# Meeting acid and base at once: an antibody Fv on a DUF4286 family protein

Some protein surfaces ask a binder for one kind of chemistry. This one asks for several at close quarters. The target, a DUF4286 family protein from a Chloroflexota bacterium, offers helices lined with glutamate and aspartate, and beside them a loop carrying lysine, arginine and exposed tryptophan. A side chain that suits one patch may sit badly a few ångströms away, so a binder has to place acids, bases and aromatic rings each against the right neighbor.

Every effect described here is judged from a structure prediction model's score for the interface. Structures and outcomes alike are computed, not measured, and whether any of these designs really binds is unknown.

Target sequence: MAEQTRPRGKYWCIVRVDFTEPGLEEEFNDWYTNEHIPELLRRPGIYHAWRLSVEPAIASIGESGPKYLAVWEIEDPSAFDTEAFKRPPKWGGRWQPYIANWTRVFYRVQANVERPEDA

Starting Fv, VH then VL: VH: EVQLVESGGGLVQPGGSLRLSCAASGFTFSRYYMTWVRQAPGKGLEWVSVILKTGKIFYADSVKGRFTISRHNSKNTLFLQMNSLRAEDTAVYYCARGTPEYDMDVWGQGTTVTVSS VL: DIQMTQSPSSLSASVGDRVTITCRASQSISYFLNWYQQKPGKAPKLLIFAADDLATGAPSRFSGSGSGTDFTLTISSLQPEDFATYYCQQNVPNWRDTFGQGTKLEIK

The predicted pose of the binder on its target:
């Protein structure tokens, strides 16, 4: 019996943001993880997501950039070609004015290499 | 079916207290902001208070210090404790659920509070 | 607080008419503007959110437009069930929401 495997995305969409309202940051992070991510994963062509925050370690080199980073594993950039993504950004609703330094960059996956089993 | 049902309204004298309840069903209550909005007889809508998912709370200036919003997520219930009631608090009180993307997308039918000597 | 002013306060129209209701904010609210319909003795119903997005279950004859301070609700072809009071509401993320005073739409 062949196992079902999820589609592998050919692109990553990297979104980076800062959040400018400390008194609401916990609410924003809860919304992002528990509402925003599941909502987008129900859309066609968005297969997996990671939500990251900058680790304040002395090992960082260069500018750290925005505090938060989301990785979207996608089939291709057309996953973000809806009208909601083409107009001035309305994602996040009431969070939008607290979102700063927003960037979105598409990367084509060049390689995906896993640790060998015999390591 | 998504439903919100308010209760606890009634007639009360100025300076008195009432506790409103809003019972939720048909959705995951803990995933929504919960809001109270009121409407005085023959008047428009007035936002009263909101309680967010993590418990952060905001009040309209007209009720701050007198009203307390709370929620009990395991009982799917929103509350509004109203103290030091005044004649201008006379209204139908609605509860509503919301999200950051949508605001008040589902409303209850309201419960009537009358503050009168 | 941000003051919301609707025009007109009341309006008479016939079934099939195109109806336009406006809402002006006392300061810019970007796209943070919702529209609600309220029938007598009933709770309000969300029609439009984020200035121009149609709420789930709202009829396609309703549309919203505008940004900043000036907003419009349009009913393309008035139906008998559309006679109601309409409210705009700002939900700028300061969590101090305000409503317009309402526009009553009556049968001519």
């Amino acid at each position: 019996m062949a196992e079902q495997t999820r589609p592998r995305g050919k692109y990553w969409c990297i979104v980076r943001v800062d959040f400018t309202e400390p008194g609401l940051e916990e609410e924003f992070n809860d919304w992002y993880t528990n509402e925003h991510i599941p909502e987008l994963l129900r859309r066609p062509g968005i297969y997996h997501a990671w939500r990251l925050s900058v680790e304040p370690a002395i090992a960082s080199i260069g500018e750290s950039g925005p505090k938060y980073l989301a990785v979207w594993e996608i089939e291709d950039p057309s996953a973000f070609d809806t009208e909601a993504f083409k107009r001035p950004p309305k994602w996040g609703g009431r969070w939008q004015p607290y979102i700063a330094n927003w960037t979105r960059v598409f990367y084509r996956v060049q390689a995906n290499v896993e640790r060998p089993e015999d390591a | 079916e998504v439903q919100l049902v308010e209760s606890g309204g009634g007639l009360v004298q100025p300076g008195g207290s009432l506790r409103l309840s809003c019972a939720a069903s048909g959705f995951t209550f803990s995933r929504y902001y919960m809001t109270w909005v009121r409407q005085a007889p023959g008047k428009g809508l007035e936002w009263v208070s909101v309680i967010l998912k993590t418990g952060k709370i905001f009040y309209a200036d007209s009720v701050k210090g007198r009203f307390t919003i709370s929620r009990h997520n395991s009982k799917n219930t929103l509350f509004l404790q109203m103290n030091s009631l005044r004649a201008e608090d006379t209204a139908v009180y609605y509860c509503a659920r919301g999200t950051p993307e949508y605001d008040m997308d589902v409303w209850g039918q309201g419960t009537t509070v009358t503050v009168s000597s | 607080d941000i003051q919301m002013t609707q025009s007109p306060s009341s309006l008479s129209a016939s079934v099939g008419d195109r109806v336009t209701i406006t809402c002006r904010a006392s300061q810019s609210i970007s796209y943070f503007l919702n529209w609600y319909q309220q029938k007598p003795g009933k709770a309000p119903k969300l029609l439009i959110f984020a200035a121009d997005d149609l709420a789930t279950g709202a009829p396609s004859r309703f549309s919203g437009s505008g940004s900043g301070t000036d907003f419009t609700l349009t009913i393309s072809s008035l139906q008998p069930e559309d006679f109601a009071t309409y409210y705009c509401q700002q939900n700028v993320p300061n969590w101090r929401d305000t409503f317009g005073q309402g526009t009553k739409l009556e049968i001519k």

Numbering is sequential along each chain, not an antibody scheme.

In the starting model, VH covers the acidic helices. Lys53 forms salt bridges with target Asp30 and Glu35, Thr54 hydrogen-bonds to Glu27, Leu52 packs on Glu27, and Phe58 rests on Leu24. VL handles the basic loop: Asp52 and Asp53 pair with Lys90, Asp97 pairs with Arg94, and Trp95 packs on Arg94. VH Asp103 also reaches Arg94. This design is the first reference, and each variant below is compared with the reference of its moment.

## T54E in VH with Y31V in VL

On the matter of T54E combined with Y31V, predicted binding suffers badly. In the reference, VH Thr54 packs on target Glu26 and Glu27 and hydrogen-bonds to Glu27 through both backbone and side chain. VL Tyr31 packs on Lys90 and hydrogen-bonds to the backbone of Pro89. The model cannot place either new residue with confidence. A likely problem is that Glu54 brings negative charge to an already acidic patch, though the pair hides each swap's share. The reference stays.

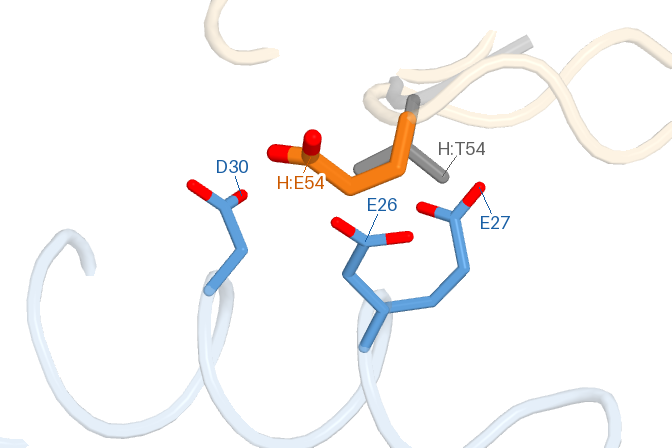
Close-up of T54E in VH near target Glu26, Glu27 and Asp30, with the old side chain in gray, the new one in orange and the target in blue. Throughout, dashed lines are the polar contacts of just the one model drawn; the text counts only contacts that most of the models share.

## E101R in VH

The E101R variant is predicted to bind the target better. Glu101, in CDR-H3, hydrogen-bonds to target Trp31 and packs against it. Arg101 gives that up and only comes near Lys90, Trp91 and Gly93, without a firm contact. Elsewhere, the side chain of VH Lys56 gains a hydrogen bond to the backbone of Gly23. These contacts do not clearly explain the gain, which belongs to this single swap all the same. E101R is carried forward into the new reference.

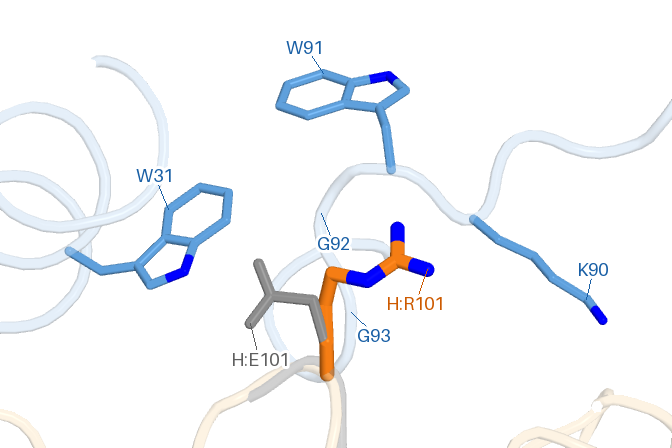
Close-up of E101R in VH beside target Trp31, Lys90, Trp91, Gly92 and Gly93.

## F58P in VH

From what the model says, F58P likely diminishes binding, and by a large margin. Phe58 sits in CDR-H2 and packs on target Leu24, a greasy contact at the edge of the acidic helix. Proline is smaller and has no aromatic ring, so it probably covers Leu24 poorly. The model gives no dependable position for it. The reference is unchanged.

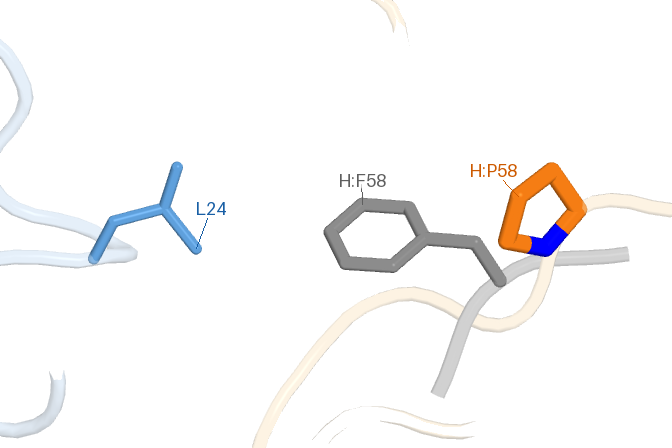
Close-up of F58P in VH at target Leu24.

## W95D in VL

The W95D variant, set against the running best, is predicted to be a much weaker binder of the target. In the reference, VL Trp95 packs on both Arg94 and Trp95 of the target. Aspartate could in principle attract Arg94, but it has no broad ring to lay against either residue, and that loss probably matters more. Its modelled placement is not reliable enough to read contacts from. The swap is dropped.

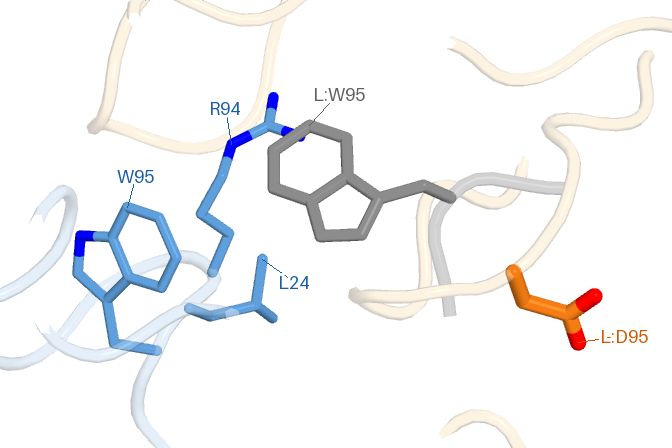
Close-up of W95D in VL near target Leu24, Arg94 and Trp95.

## L52D in VH with Y31Q in VL

Seemingly, the predicted affinity of the variant with L52D and Y31Q is far lower than that of the running best. VH Leu52 packs on target Glu27, while VL Tyr31 packs on Lys90 and hydrogen-bonds to the backbone of Pro89. Neither replacement settles into a trustworthy position. Asp52 would put a negative charge next to Glu27, a plausible source of trouble, but the two swaps were not separated. The reference holds.

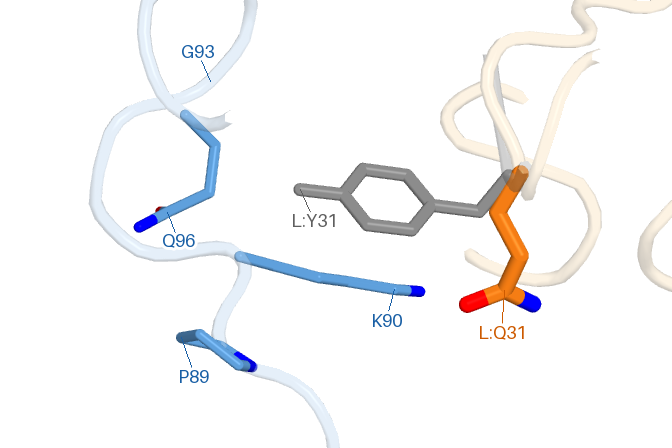
Close-up of Y31Q in VL, laid onto the earlier design's pose, near target Pro89, Lys90, Gly93 and Gln96.

## D53K in VL

D53K is predicted to be strongly unfavorable for binding. Asp53, in CDR-L2, forms a salt bridge with target Lys90. Lysine reverses the charge, so an attraction probably becomes a repulsion. The model offers no confident placement for the new side chain. Since this swap stands alone, the large predicted loss can be assigned to it, and the reference keeps Asp53.

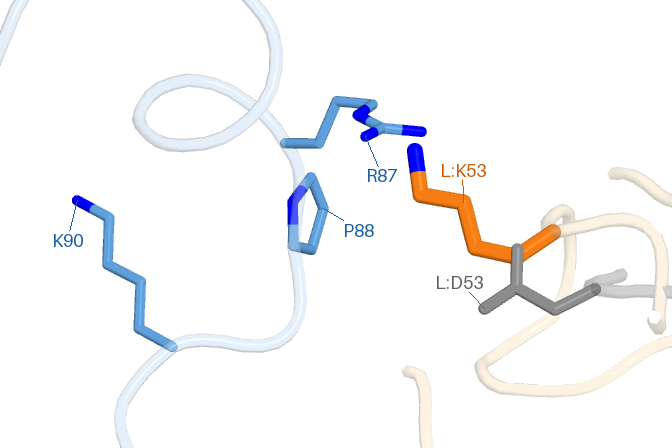
Close-up of D53K in VL near target Arg87, Pro88 and Lys90.

## R101K in VH with W95D in VL

On the matter of R101K joined to W95D, predicted binding suffers severely. VH Arg101 makes only loose approaches to Lys90, Trp91 and Gly93, whereas VL Trp95 packs on target Arg94 and Trp95. Both new residues are left without a firm modelled position. W95D was already very costly by itself, so it may well account for the result here, and this pair says little about lysine at position 101. The reference remains as it was.

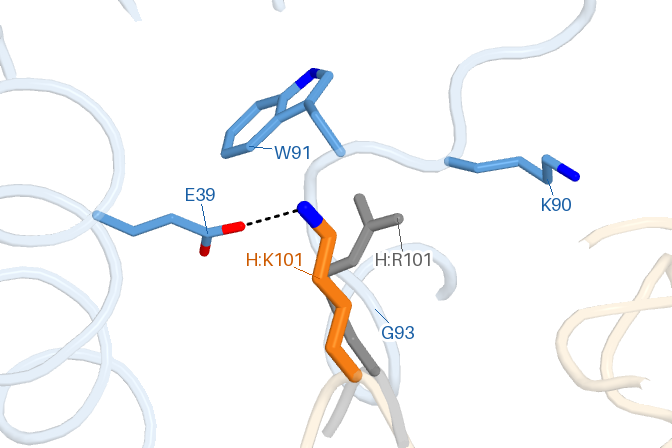
Close-up of R101K in VH near target Glu39, Lys90, Trp91 and Gly93.

## T54S and D103S in VH

The variant with T54S and D103S is predicted to bind the target worse. Thr54 holds Glu27 through hydrogen bonds and packs on Glu26 and Glu27. Asp103, in CDR-H3, forms a salt bridge with Arg94. Serine keeps a hydroxyl at position 54, but at position 103 it cannot supply the negative charge, which is the likelier loss. Neither serine is placed with confidence, and the pair cannot prove the point. The reference stands.

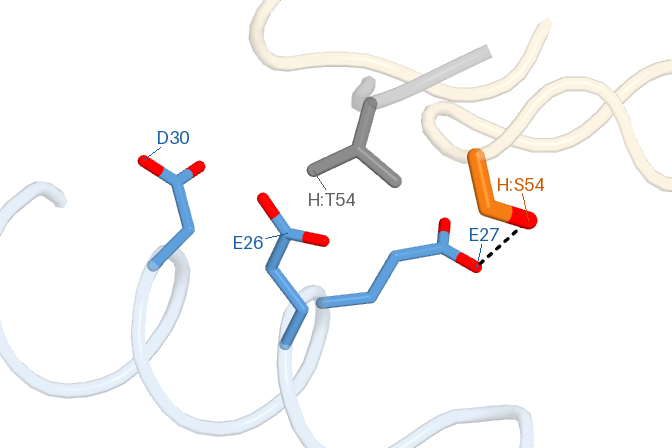
Close-up of T54S in VH near target Glu26, Glu27 and Asp30.

## L52K in VH with D53L in VL

From what the model says, L52K with D53L likely diminishes binding, again by a wide margin. VH Leu52 packs on target Glu27, and VL Asp53 pairs with Lys90. On charge alone, a lysine near Glu27 looks attractive, yet the variant does poorly. Leu53 leaves Lys90 without one of its acidic partners, a reasonable suspect. With both positions uncertain in the model, the blame cannot be divided. Neither swap is kept.

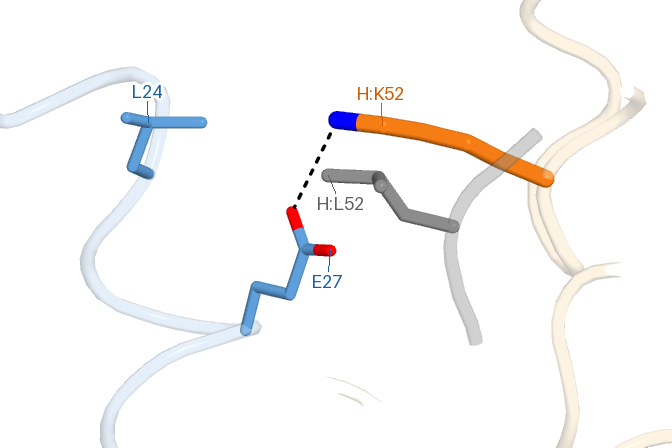
Close-up of L52K in VH near target Leu24 and Glu27.

## V92G and W95F in VL

The variant with V92G and W95F, set against the running best, is predicted to be a stronger binder of the target. Both positions lie in CDR-L3. Val92 touches Arg94 through a backbone hydrogen bond, and Gly92 keeps it. Phe95 retains the packing on target Arg94 and Trp95 that Trp95 provided, and adds Leu24. The smaller ring probably fits among these residues while staying aromatic. VL Pro93 loses its packing on Arg94. The credit is shared, and both swaps enter the new reference.

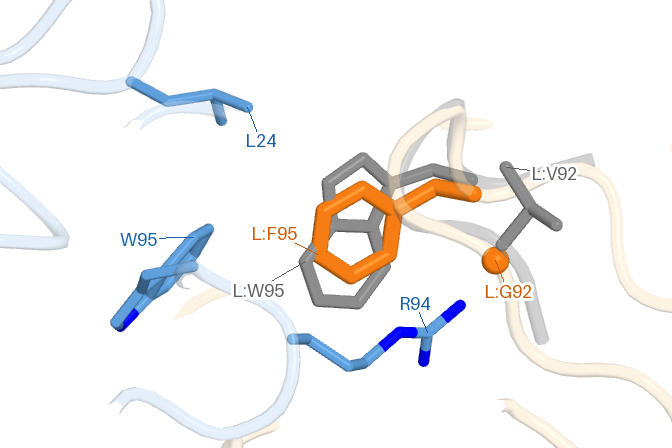
Close-up of W95F and V92G in VL near target Leu24, Arg94 and Trp95.

## T54L in VH with F95Q in VL

Seemingly, the predicted affinity of the variant with T54L and F95Q is about the same as that of the running best. Leu54 keeps the backbone hydrogen bond to Glu27 but loses the side-chain one, while packing on Glu26, Glu27 and Asp30. Gln95 still packs on Leu24 and hydrogen-bonds to Arg94 and Tyr98, but no longer packs on Arg94 or target Trp95. Nearby, VH Tyr33 and Lys53 gain packing, while VL Asn91 and Gly92 lose backbone hydrogen bonds to Arg94. Gains and losses appear to offset each other. The reference keeps Thr54 and Phe95.

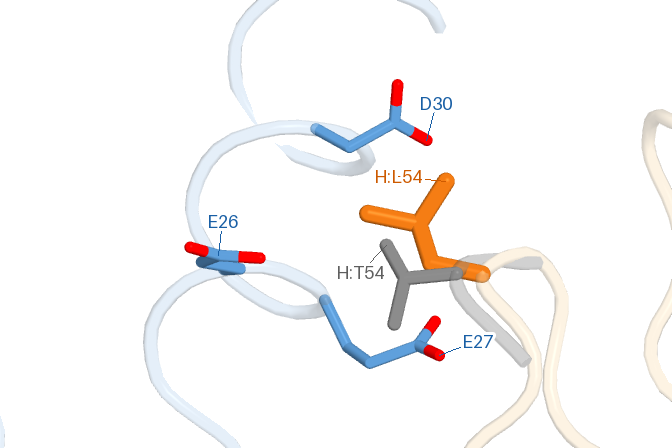
Close-up of T54L in VH near target Glu26, Glu27 and Asp30.

## N91R and N94L in VL

N91R with N94L is predicted to be favorable for binding. In CDR-L3, Asn91 packs on target Arg94 and makes a backbone hydrogen bond to it. Arg91 still packs there, but loses that bond and sets like charge against like. Asn94 has only a marginal contact with Tyr98, whereas Leu94 packs on Glu21 and gains a backbone hydrogen bond to Tyr98. VL Tyr31 also adds packing on Pro88 and Pro89. The new contacts around Leu94 look helpful, but the pair does not isolate them. Both swaps join the reference.

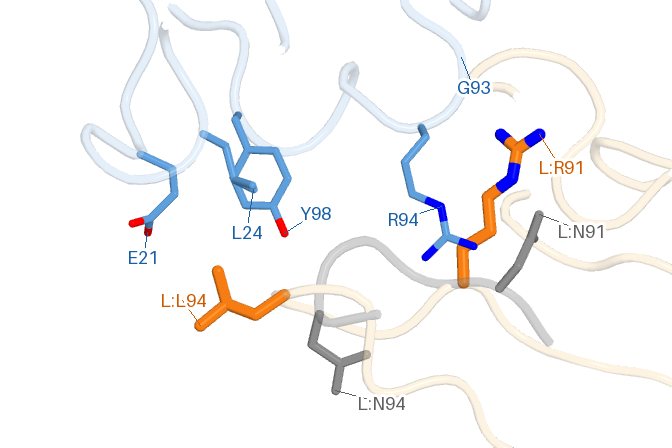
Close-up of N91R and N94L in VL near target Glu21, Leu24, Gly93, Arg94 and Tyr98.

## Y33E in VH with Y31F in VL

On the matter of Y33E alongside Y31F, predicted binding suffers. Glu33, in CDR-H1, gains a salt bridge with Arg94, where Tyr33 had only a glancing contact. Phe31 still packs on Lys90, but without the hydroxyl it loses the hydrogen bonds to the backbone of Pro89 and Lys90, and its packing on Pro88 and Pro89 goes too. VH Lys53 and Thr54 also lose their backbone hydrogen bonds to Glu27. The new salt bridge evidently does not cover these losses in the model. The reference is retained.

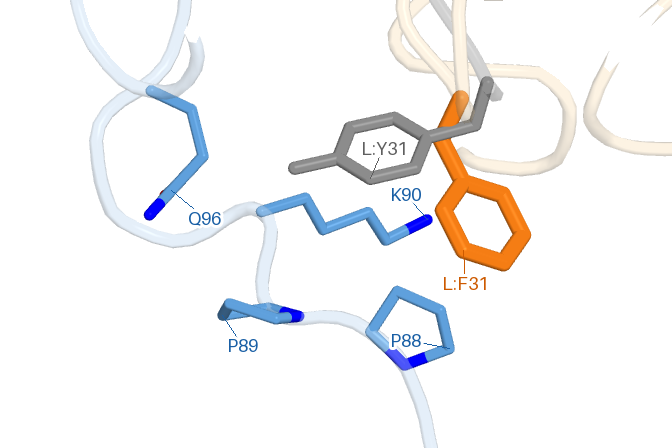
Close-up of Y31F in VL near target Pro88, Pro89, Lys90 and Gln96.

## T54S in VH with Y31F in VL

The variant with T54S and Y31F is predicted to bind the target about as well. Ser54 keeps both hydrogen bonds to Glu27, though not the packing on Glu26 and Glu27. Phe31 packs on Pro88 and Lys90 but gives up the hydroxyl's hydrogen bonds. The preserved hydroxyl at 54 and aromatic ring at 31 probably explain why so little changes. With no predicted advantage, the pair is not carried forward.

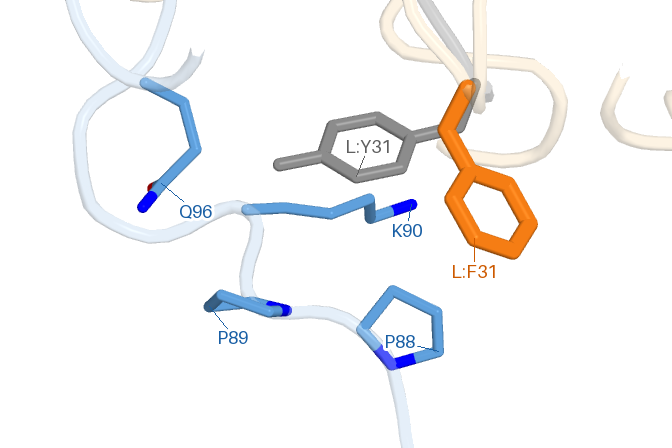
Close-up of Y31F in VL, from the variant that also has T54S, near target Pro88, Pro89, Lys90 and Gln96.

## R101H in VH with D97S in VL

From what the model says, R101H with D97S likely diminishes binding by a large margin. In the current reference, VH Arg101 forms a salt bridge with target Glu39, and VL Asp97 forms one with Arg94. His101 instead hydrogen-bonds to the backbone of Trp91 and packs on Gly93, while Ser97 scarcely meets Arg94. Losing two charge pairs is the likely cause, though their shares are unknown. The reference keeps Arg101 and Asp97.

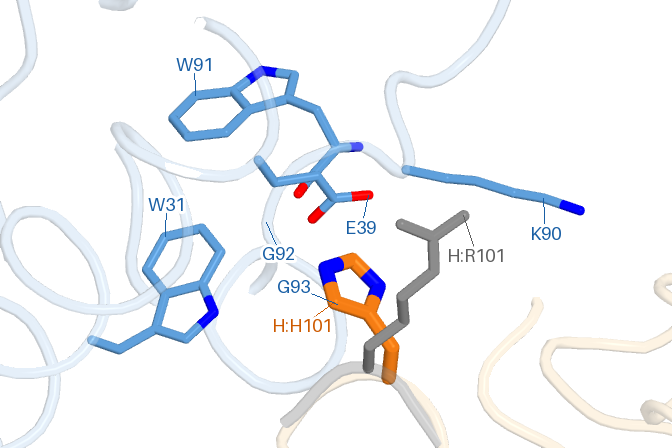
Close-up of R101H in VH near target Trp31, Glu39, Lys90, Trp91, Gly92 and Gly93.

## D103L in VH with Y31R in VL

The variant with D103L and Y31R, set against the running best, is predicted to be a far weaker binder of the target. VH Asp103 forms a salt bridge with Arg94, and VL Tyr31 packs on Pro88, Pro89 and Lys90 while hydrogen-bonding to the loop's backbone. Leucine has no charge for Arg94, and arginine brings a positive charge toward Lys90. Either mismatch could contribute. The model fixes neither residue with confidence, and the reference is unchanged.

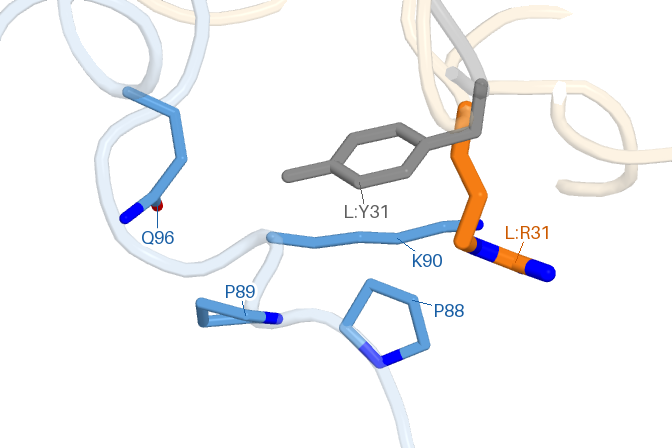
Close-up of Y31R in VL, laid onto the earlier design's pose, near target Pro88, Pro89, Lys90 and Gln96.

## The design that remains

The overall best carries E101R in VH and N91R, V92G, N94L and W95F in VL. It is predicted to be far better than the starting design, with moderate confidence in its modelled interface.

Final design, VH then VL: VH: EVQLVESGGGLVQPGGSLRLSCAASGFTFSRYYMTWVRQAPGKGLEWVSVILKTGKIFYADSVKGRFTISRHNSKNTLFLQMNSLRAEDTAVYYCARGTPRYDMDVWGQGTTVTVSS VL: DIQMTQSPSSLSASVGDRVTITCRASQSISYFLNWYQQKPGKAPKLLIFAADDLATGAPSRFSGSGSGTDFTLTISSLQPEDFATYYCQQRGPLFRDTFGQGTKLEIK

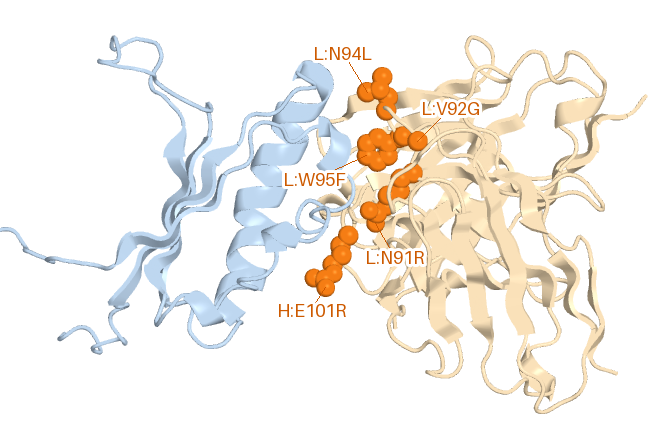
The whole final complex, with the target in pale blue, the binder in pale orange and the side chains that differ from the start shown as orange spheres.

## What this target wants from a binder

Against the acidic helices, the predictions favor a small hydroxyl residue at VH position 54. Serine held level in one pair and came with a loss in another, and leucine also held level in a pair, but glutamate came with a large loss. Leucine at VH 52 looks worth keeping, since both charged replacements fared badly, though always in company. Phenylalanine at VH 58, over Leu24, has firmer support because its swap to proline was tested alone. Arginine at VH 101 is favored over glutamate; lysine and histidine appeared only in losing pairs.

Against the basic loop, the predictions favor acids. Asp53 in VL has the clearest case, as reversing its charge was costly on its own. Asp103 in VH and Asp97 in VL, both facing Arg94, also look valuable, but their replacements were tested only in pairs.

Aromatic rings matter as well. VL position 95 favors phenylalanine or tryptophan over aspartate, with glutamine perhaps tolerated. At VL 31, tyrosine is the safest choice: phenylalanine matched it in one pair and fell short in another, while valine, glutamine and arginine all came with large losses. Arg91 and Leu94 in VL are favored together, with their separate merits unresolved.

What to avoid is mostly a charge facing its own kind, or a lost ring where the loop offers a surface to cover. Arg91 beside Arg94 warns against making that absolute, and Glu33 shows that a new salt bridge does not guarantee a better prediction.